The starting design is a 114-residue nanobody (VHH) modelled against an SRPBCC family protein from Zhihengliuella. Every structure and binding effect described here comes from computation and would have to be checked by experiment. Residues are numbered sequentially along each chain, not by an antibody scheme.

Target: MSQINISRAVGINAGPDVIRPFLTDFRAWPEWAPLGHLDPALRREYHGAEAGVGAVYEWSGSRETGSGVMTITAITEDHVQIHLEFHEPFKGSSDHTFSLDPVPGRDGSNPKDVTEVTWTMVGFQSGLRGLVAKLFGKLEVRMAEAITQALLDLKYRVEGEEPVGEPDRVRAES

Starting design: QVQLVESGGGLVQAEGSLRLSCLVSGDLFNEYPLGWYRQAPGKQREFVARILTDGSTGYADSVRGRFTISKDNSKKTLYLQMGSLQPEDTAVYYCRLYSPKLYWGQGTQVTVSS

This is the structural model for those sequences.
């Protein structure tokens, strides 16, 4: 059994209550998460709760997009937890935690109030293909790059201001 | 379906006042935070003020003390009271609902003459 651990953080100029709805509504995820950049023919199905705990998102499509299921398993003031089952091209699972940590000494009411959003992914790959991908590091690098870009897109969407010149940096937590 | 409609813009002399309104149609007014942004010609759209669902407010430093954000839940209307206006406040002002699906108004022009 192979395990992948990825953690990336971004500072978002908004309090946790502004950010959390973007994480807990799977119908909005295609606008900022890695799956939002996939083939437009990708089939998407939504089950369970409309948003929040018990919301379920299934996808299937071309070989490039794969297939799987995501479920929101817990929401607290500080965390959103999601379980992901991958079915294609490889069987696997991952647990995803979004930590929402407001900057100390700020009340969250003004544009300088920054929440550090940390996306932590713990994934398990089964079978020989998972072991080979981990040994060469390609899967972990690709996942980390996708998480980084998604966090930047989330920042842009929440903040509602266009960047002036250069994109914000995402800080690695490993 | 949600629509946001700004009104109350116009031409005003420096040190004058205006009150902007944003009518939010649909059922999301009380569900999410609301905010005002502005965009001057040739510039990036920038944050002005935000009101959270619990009534807490926040302001850009450039407007703190001069502008007041408020809302009337029964009228589903967001307000921006602008005082001590300066020429640099000239912009199109937009209201926003902080839902994951993007809802912006079409904007209202504020022009401050010197």
């Amino acid at each position: 059994m192979s395990q992948i651990n990825i953690s990336r953080a971004v500072g978002i100029n908004a309090g946790p209550d502004v950010i959390r709805p973007f994480l807990t509504d799977f119908r909005a995820w295609p606008e900022w998460a890695p799956l939002g950049h996939l083939d437009p023919a990708l089939r998407r199905e939504y089950h369970g709760a409309e948003a929040g705990v018990g919301a379920v998102y299934e996808w299937s499509g071309s070989r490039e997009t794969g297939s799987g299921v995501m479920t929101i398993t817990a929401i607290t003031e500080d965390h959103v937890q999601i379980h992901l089952e991958f079915h294609e091209p490889f069987k696997g699972s991952s647990d995803h935690t979004f930590s929402l940590d407001p900057v100390p000494g700020r009340d969250g009411s003004n544009p300088k109030d920054v929440t550090e959003v940390t996306w932590t992914m713990v994934g398990f790959q089964s079978g020989l293909r998972g072991l080979v991908a981990k040994l060469f590091g390609k899967l972990e690098v690709r996942m980390a790059e996708a998480i980084t870009q998604a966090l930047l897109d989330l920042k842009y969407r929440v903040e509602g201001e266009e960047p002036v010149g250069e994109p914000d940096r995402v800080r690695a937590e490993s | 379906q949600v629509q946001l409609v700004e009104s109350g813009g116009g031409l005003v002399q420096a040190e004058g006042s205006l009150r902007l309104s944003c009518l939010v149609s649909g059922d999301l007014f009380n569900e999410y935070p609301l905010g005002w942004y502005r965009q001057a010609p040739g510039k990036q759209r920038e944050f002005v003020a935000r009101i959270l669902t619990d009534g807490s407010t926040g302001y850009a430093d450039s407007v703190r003390g001069r502008f007041t954000i408020s809302k009337d839940n029964s009228k589903k209307t967001l307000y921006l009271q602008m005082g001590s206006l300066q020429p640099e406040d000239t912009a199109v002002y937009y209201c926003r609902l902080y839902s994951p699906k993007l809802y912006w108004g079409q904007g209202t022009q504020v022009t401050v003459s010197s």

The binder sits against two stretches of the target. In the first, its Tyr32, Pro33, Tyr98 and Pro100 cover a helical, nonpolar patch made of target Val18, Pro21, Phe22 and Ala28, while its Arg50 hydrogen-bonds to the backbone of Asn13 and rests on Ala14. The second runs from target Arg157 to Glu162, where a helix gives way to a loop. It meets Arg96 and Leu102 of the binder's CDR3, along with framework residues Tyr37, Gln44, Phe47 and Trp104. Each trial makes one swap in the parent sequence, meaning the best design so far.

Trial 1 puts tryptophan in place of binder Leu102, which rests against target Arg157. The variant shows much poorer predicted binding. No reliable pose emerges, possibly because the broad indole ring does not fit the space that leucine occupies.

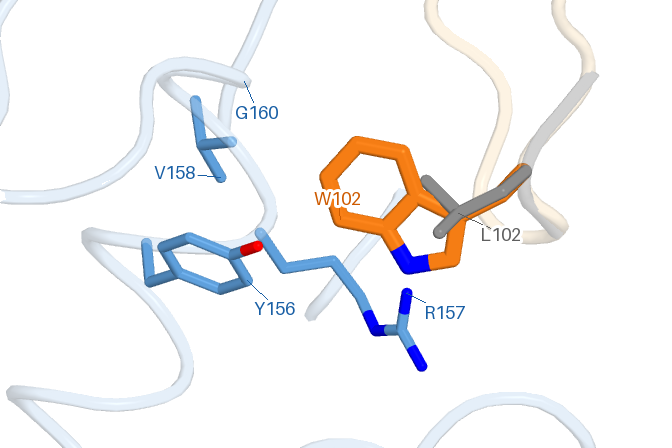
Tryptophan in place of Leu102, overlaid on the parent pose near target Arg157 and Val158, with the old side chain gray, the new one orange and target residues blue. Throughout, dashed lines are the polar contacts of just the one model drawn; some don't hold up in repeat predictions, and the text doesn't count them.

Trial 2 puts histidine in place of binder Arg96, which hydrogen-bonds to the backbone of target Arg157 and Val158. Compared with the parent sequence, the variant is predicted to bind far more weakly. Its placement is uncertain. Carbonyls at the end of a helix suit a long, positively charged donor, and histidine is shorter and mostly neutral.

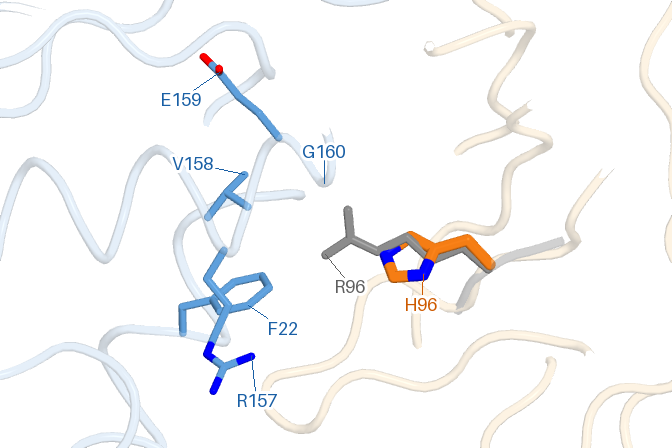
Histidine in place of Arg96, overlaid on the parent pose near target Arg157 and Val158.

Trial 3 tests leucine in place of the same backbone-bonding Arg96. According to the prediction, this variant binds the target far worse than the parent sequence. It finds no dependable pose, probably because a hydrocarbon side chain cannot supply arginine's hydrogen bonds.

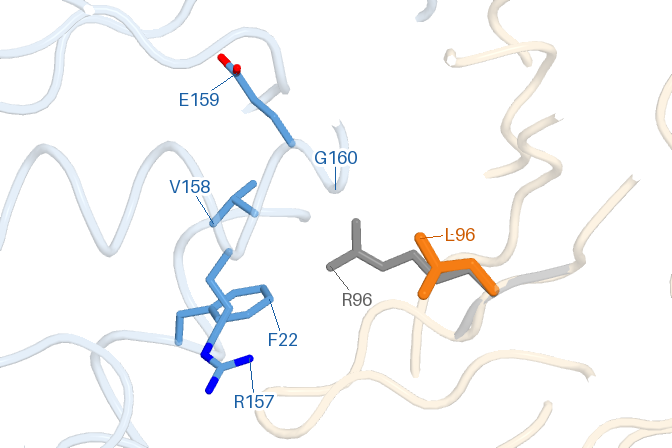
Leucine in place of Arg96, overlaid on the parent pose near target Arg157 and Val158.

Trial 4 uses asparagine in place of Arg96, again opposite the target's helix end. The variant shows much poorer computed binding, and its pose is unresolved. Asparagine can donate hydrogen bonds, so the swaps at this position together suggest that arginine's reach, charge or both are also needed.

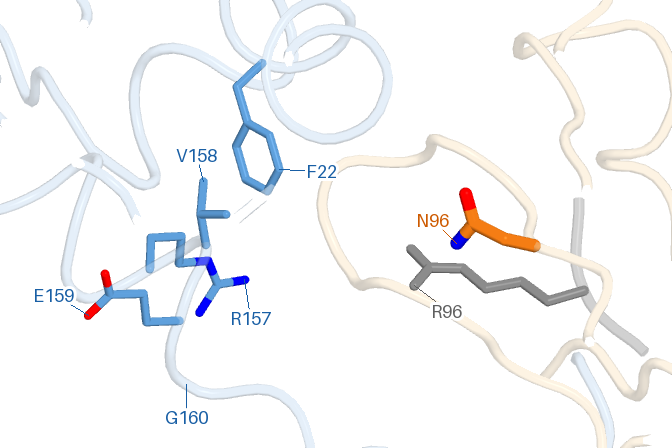
Asparagine in place of Arg96, with target Phe22 and Arg157 through Gly160.

Trial 5 puts leucine in place of binder Tyr98, which lies against target Val18. Set against the parent sequence, the variant is expected to bind far more weakly. The model cannot place it with confidence. Nonpolar character alone seems insufficient here, and the flat ring may cover the valine better.

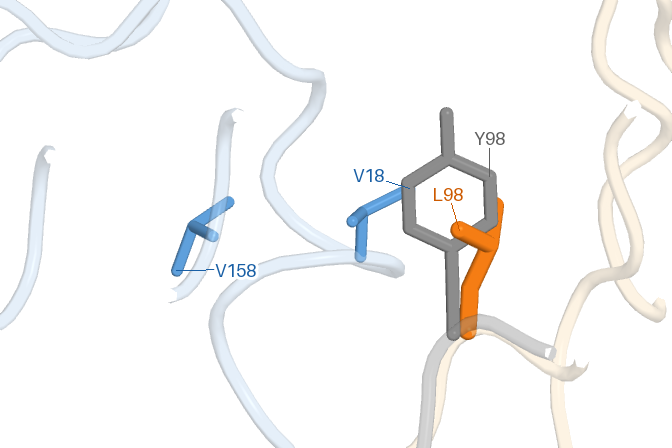
Leucine in place of Tyr98, with target Val18 and Val158.

Trial 6 puts aspartate in place of binder Tyr32, the CDR1 residue touching target Pro21. The prediction has this variant binding far worse than the parent sequence. No clear pose results. Aromatic rings stack well on proline, and losing that contact may be part of the cost.

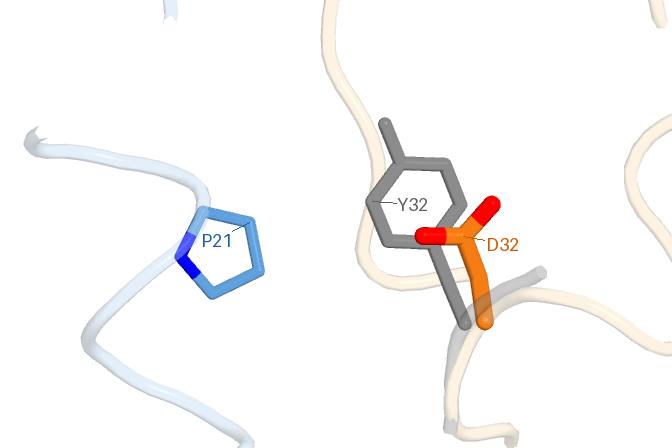
Aspartate in place of Tyr32, overlaid on the parent pose beside target Pro21.

Trial 7 introduces tryptophan in place of binder Leu52, a CDR2 residue that only grazes target Val18. The variant shows much poorer predicted binding and has no trustworthy pose. A light contact need not mean spare room, and the larger ring may crowd the target or neighbouring binder loops.

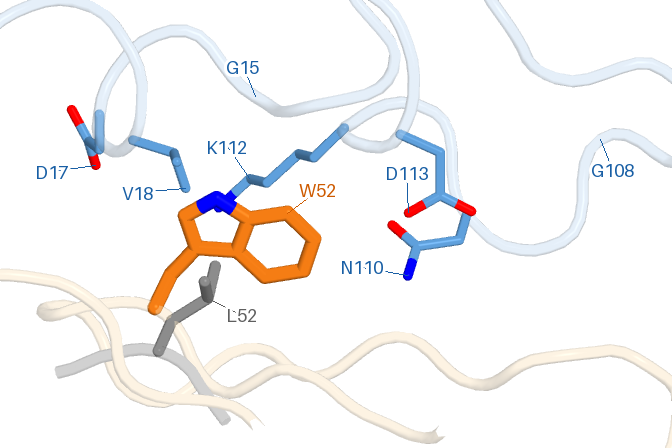
Tryptophan in place of Leu52, with target residues including Asp17, Val18 and Asp113.

Trial 8 puts arginine in place of binder Pro100, which nestles against target Pro21, Phe22 and Ala28. Relative to the parent sequence, the variant is predicted to bind far more weakly. Its position is unsettled. A long, flexible, charged side chain is probably a poor substitute for a compact ring on this nonpolar patch.

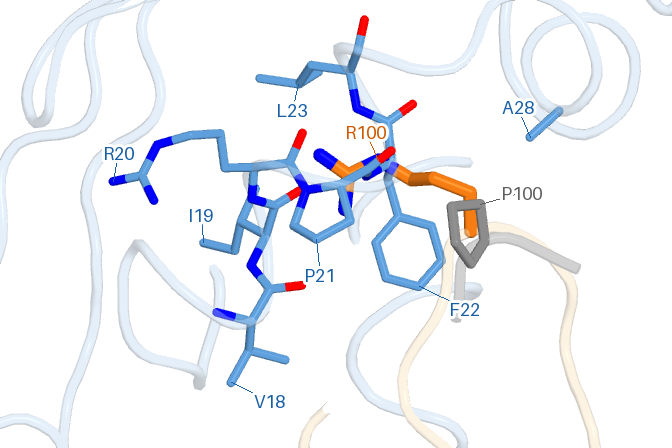
Arginine in place of Pro100, overlaid on the parent pose near target Pro21, Phe22 and Ala28.

Trial 9 returns to the contact with target Pro21, using phenylalanine in place of binder Tyr32. According to the prediction, the variant binds far worse than the parent sequence, with no reliable pose. The ring survives and only the hydroxyl is lost. That group has no identified hydrogen bond to the target, so the contacts leave this result unexplained.

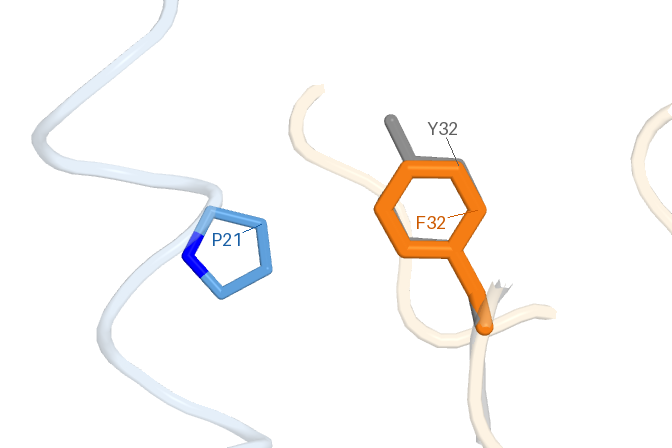
Phenylalanine in place of Tyr32, overlaid on the parent pose beside target Pro21.

Trial 10 tests valine in place of binder Pro100, on the patch around target Phe22. The variant shows much poorer computed binding and cannot be placed dependably. Since a small nonpolar residue fares badly just as arginine does, proline's particular shape, or its restraint on the CDR3 backbone, probably matters.

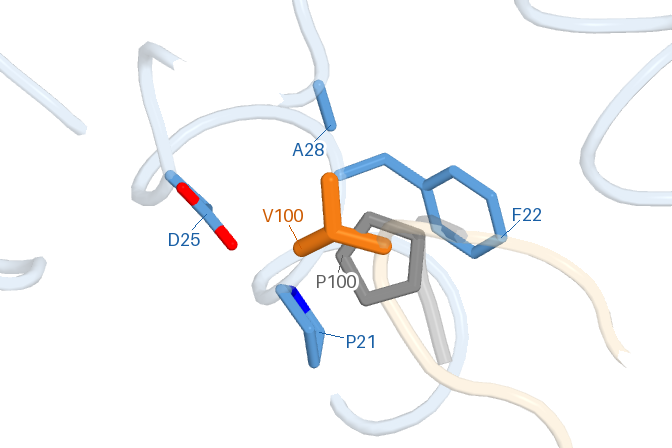
Valine in place of Pro100, overlaid on the parent pose near target Pro21, Phe22, Asp25 and Ala28.

Trial 11 puts lysine in place of binder Gly58, a CDR2 residue with no consistent target contact. Compared with the parent sequence, the variant is predicted to bind more tightly. The pose shifts, Lys58 settles against Asp113 in a target loop, and binder Arg50 gains a salt bridge to that aspartate. Adding a side chain here may favor an orientation that allows this charge pair. The variant becomes the parent sequence.

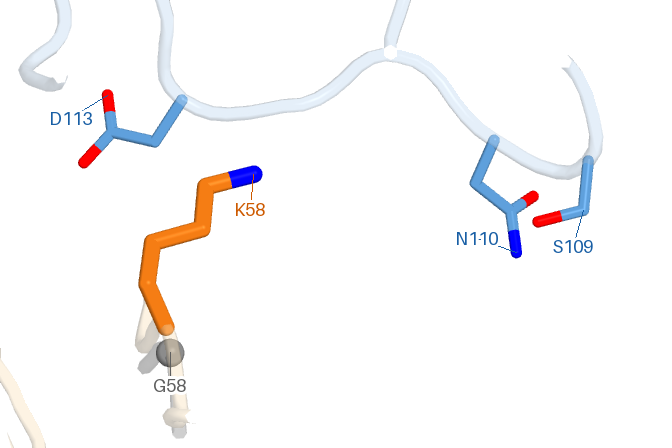
Lysine in place of Gly58, with target Ser109, Asn110 and Asp113.

Trial 12 puts aspartate in place of binder Ser56, which has no lasting contact with the target. The prediction has the variant binding far worse than the new parent sequence. Asp56 makes no regular contact either, so the cause is unclear, though added negative charge may be unwelcome near an acidic target surface.

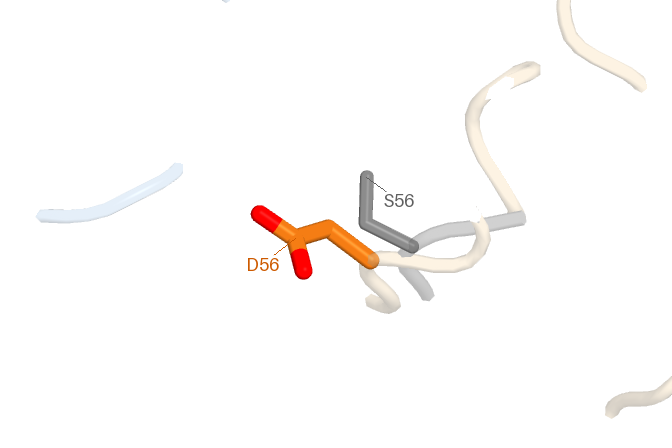
Aspartate in place of Ser56, with no target residue close enough to draw.

Trial 13 puts tyrosine in place of binder Lys101, which just brushes target Ala28. The variant shows essentially unchanged predicted binding. Tyr101 hydrogen-bonds to target Asp25 and lies against Asp25, Arg27 and Ala28. These gains may be offset by losing a positive charge near Asp25, and the parent sequence keeps its lysine.

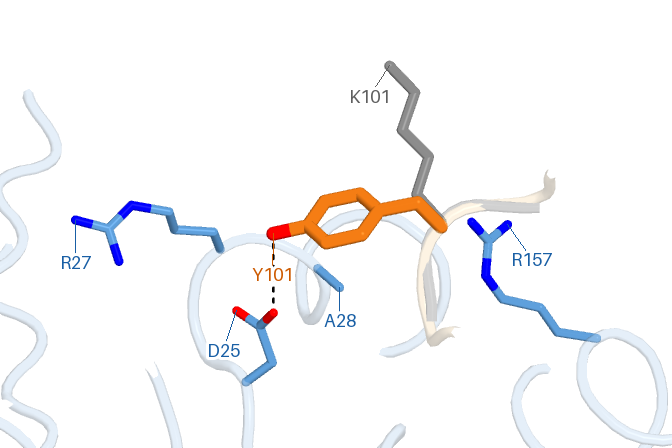
Tyrosine in place of Lys101, with target Asp25, Arg27, Ala28 and Arg157.

Trial 14 puts asparagine in place of binder Lys58, which leans on target Asp113. Against the parent sequence, the variant is expected to bind more tightly. Asn58 touches the same aspartate, so the contacts do not account for the gain. Positive charge appears unnecessary at this position, and a shorter polar side chain may sit there more easily. Asn58 is carried forward.

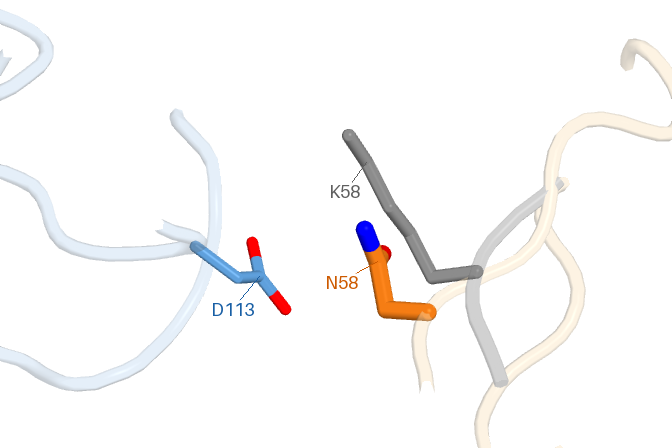
Asparagine in place of Lys58, with target Asp113.

Trial 15 repeats aspartate in place of the non-contacting binder Ser56, now alongside Asn58. According to the prediction, the variant binds worse than the parent sequence. Asp56 still has no stable partner, and binder Pro100 loses its contact with target Phe22. The penalty is milder than with Lys58, and the distant loss suggests an indirect effect on how the binder sits.

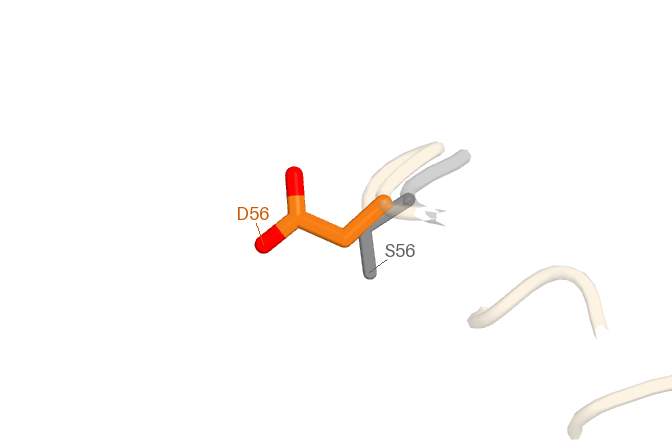
Aspartate in place of Ser56, with no target residue within drawing range.

Trial 16 puts lysine in place of binder Thr53, a CDR2 residue without a persistent target contact. The variant shows about the same computed binding. Lys53 also finds no regular partner, which probably explains the lack of effect, and the swap is not kept.

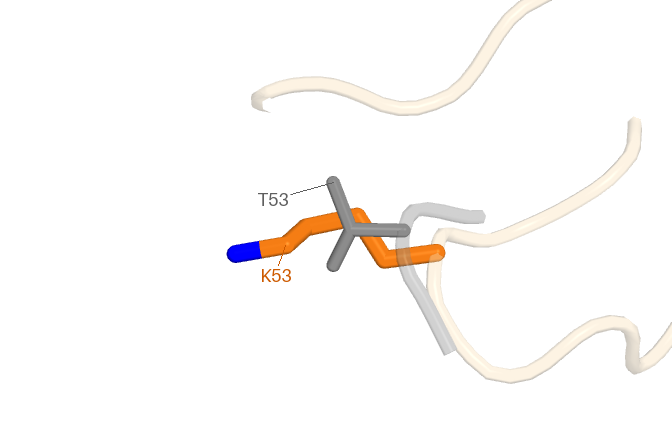
Lysine in place of Thr53, with no target residue near enough to show.

Trial 17 puts glutamate in place of binder Lys101, at the edge of target Ala28. Compared with the parent sequence, the variant is predicted to bind far more weakly. No convincing pose is found. Neutral tyrosine is tolerated here and reaches target Asp25, so repulsion between glutamate and that aspartate is a plausible cause.

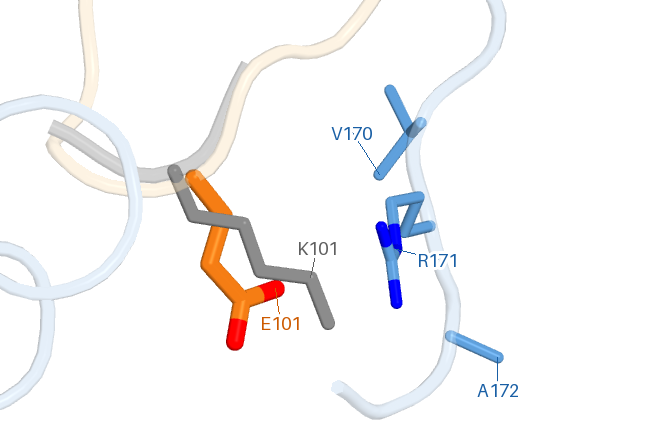
Glutamate in place of Lys101, overlaid on the parent pose, with target Val170, Arg171 and Ala172.

Trial 18 puts lysine in place of binder Glu31, a CDR1 residue that makes no sustained target contact. The prediction has the variant binding much like the parent sequence. Lys31 does not engage the target either, so charge seems to matter little at this spot. The parent sequence is retained.

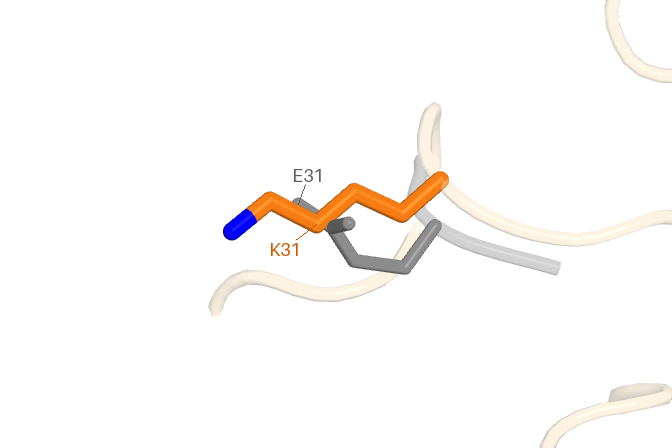
Lysine in place of Glu31, with no target residue close enough to draw.

The best design overall comes from trial 14 and differs from the start only by asparagine in place of Gly58. It is predicted to bind far better than the starting design, although confidence in its modelled interface is moderate.

Final design: QVQLVESGGGLVQAEGSLRLSCLVSGDLFNEYPLGWYRQAPGKQREFVARILTDGSTNYADSVRGRFTISKDNSKKTLYLQMGSLQPEDTAVYYCRLYSPKLYWGQGTQVTVSS

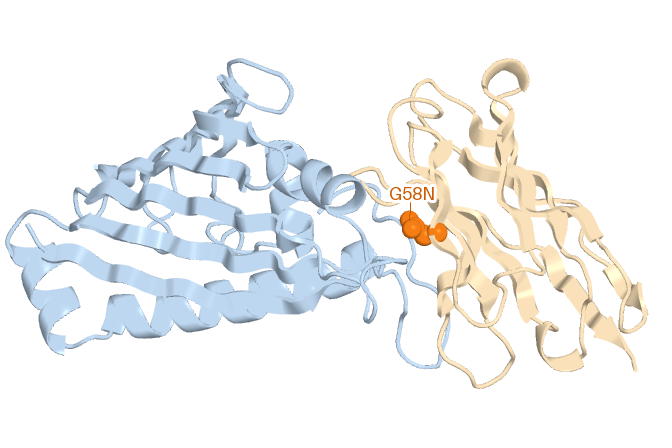
The whole final complex, with the target pale blue, the binder pale orange and the changed side chain as orange spheres.

The predictions favor a binder that covers the target's nonpolar patch with rings: Tyr32 on Pro21, Tyr98 on Val18, and Pro100 against Pro21, Phe22 and Ala28. At the helix end they favor the long, cationic Arg96 bonding to the backbone of target Arg157 and Val158, with a moderately sized Leu102 beside it. Binder Tyr37, Arg45 and Phe47 add hydrogen bonds involving backbone along target Glu159 to Glu161, though no trial tests them. At target Asp113, the preferred arrangement is a salt bridge from binder Arg50 with a small polar side chain, asparagine, at position 58.

The computed results argue against tryptophan at binder position 52 or 102, acidic residues at 56 or 101, and replacing Tyr32, Arg96, Tyr98 or Pro100, even by a change as mild as phenylalanine for Tyr32. Lysine at 31 or 53 and tyrosine at 101 are tolerated but bring no predicted gain.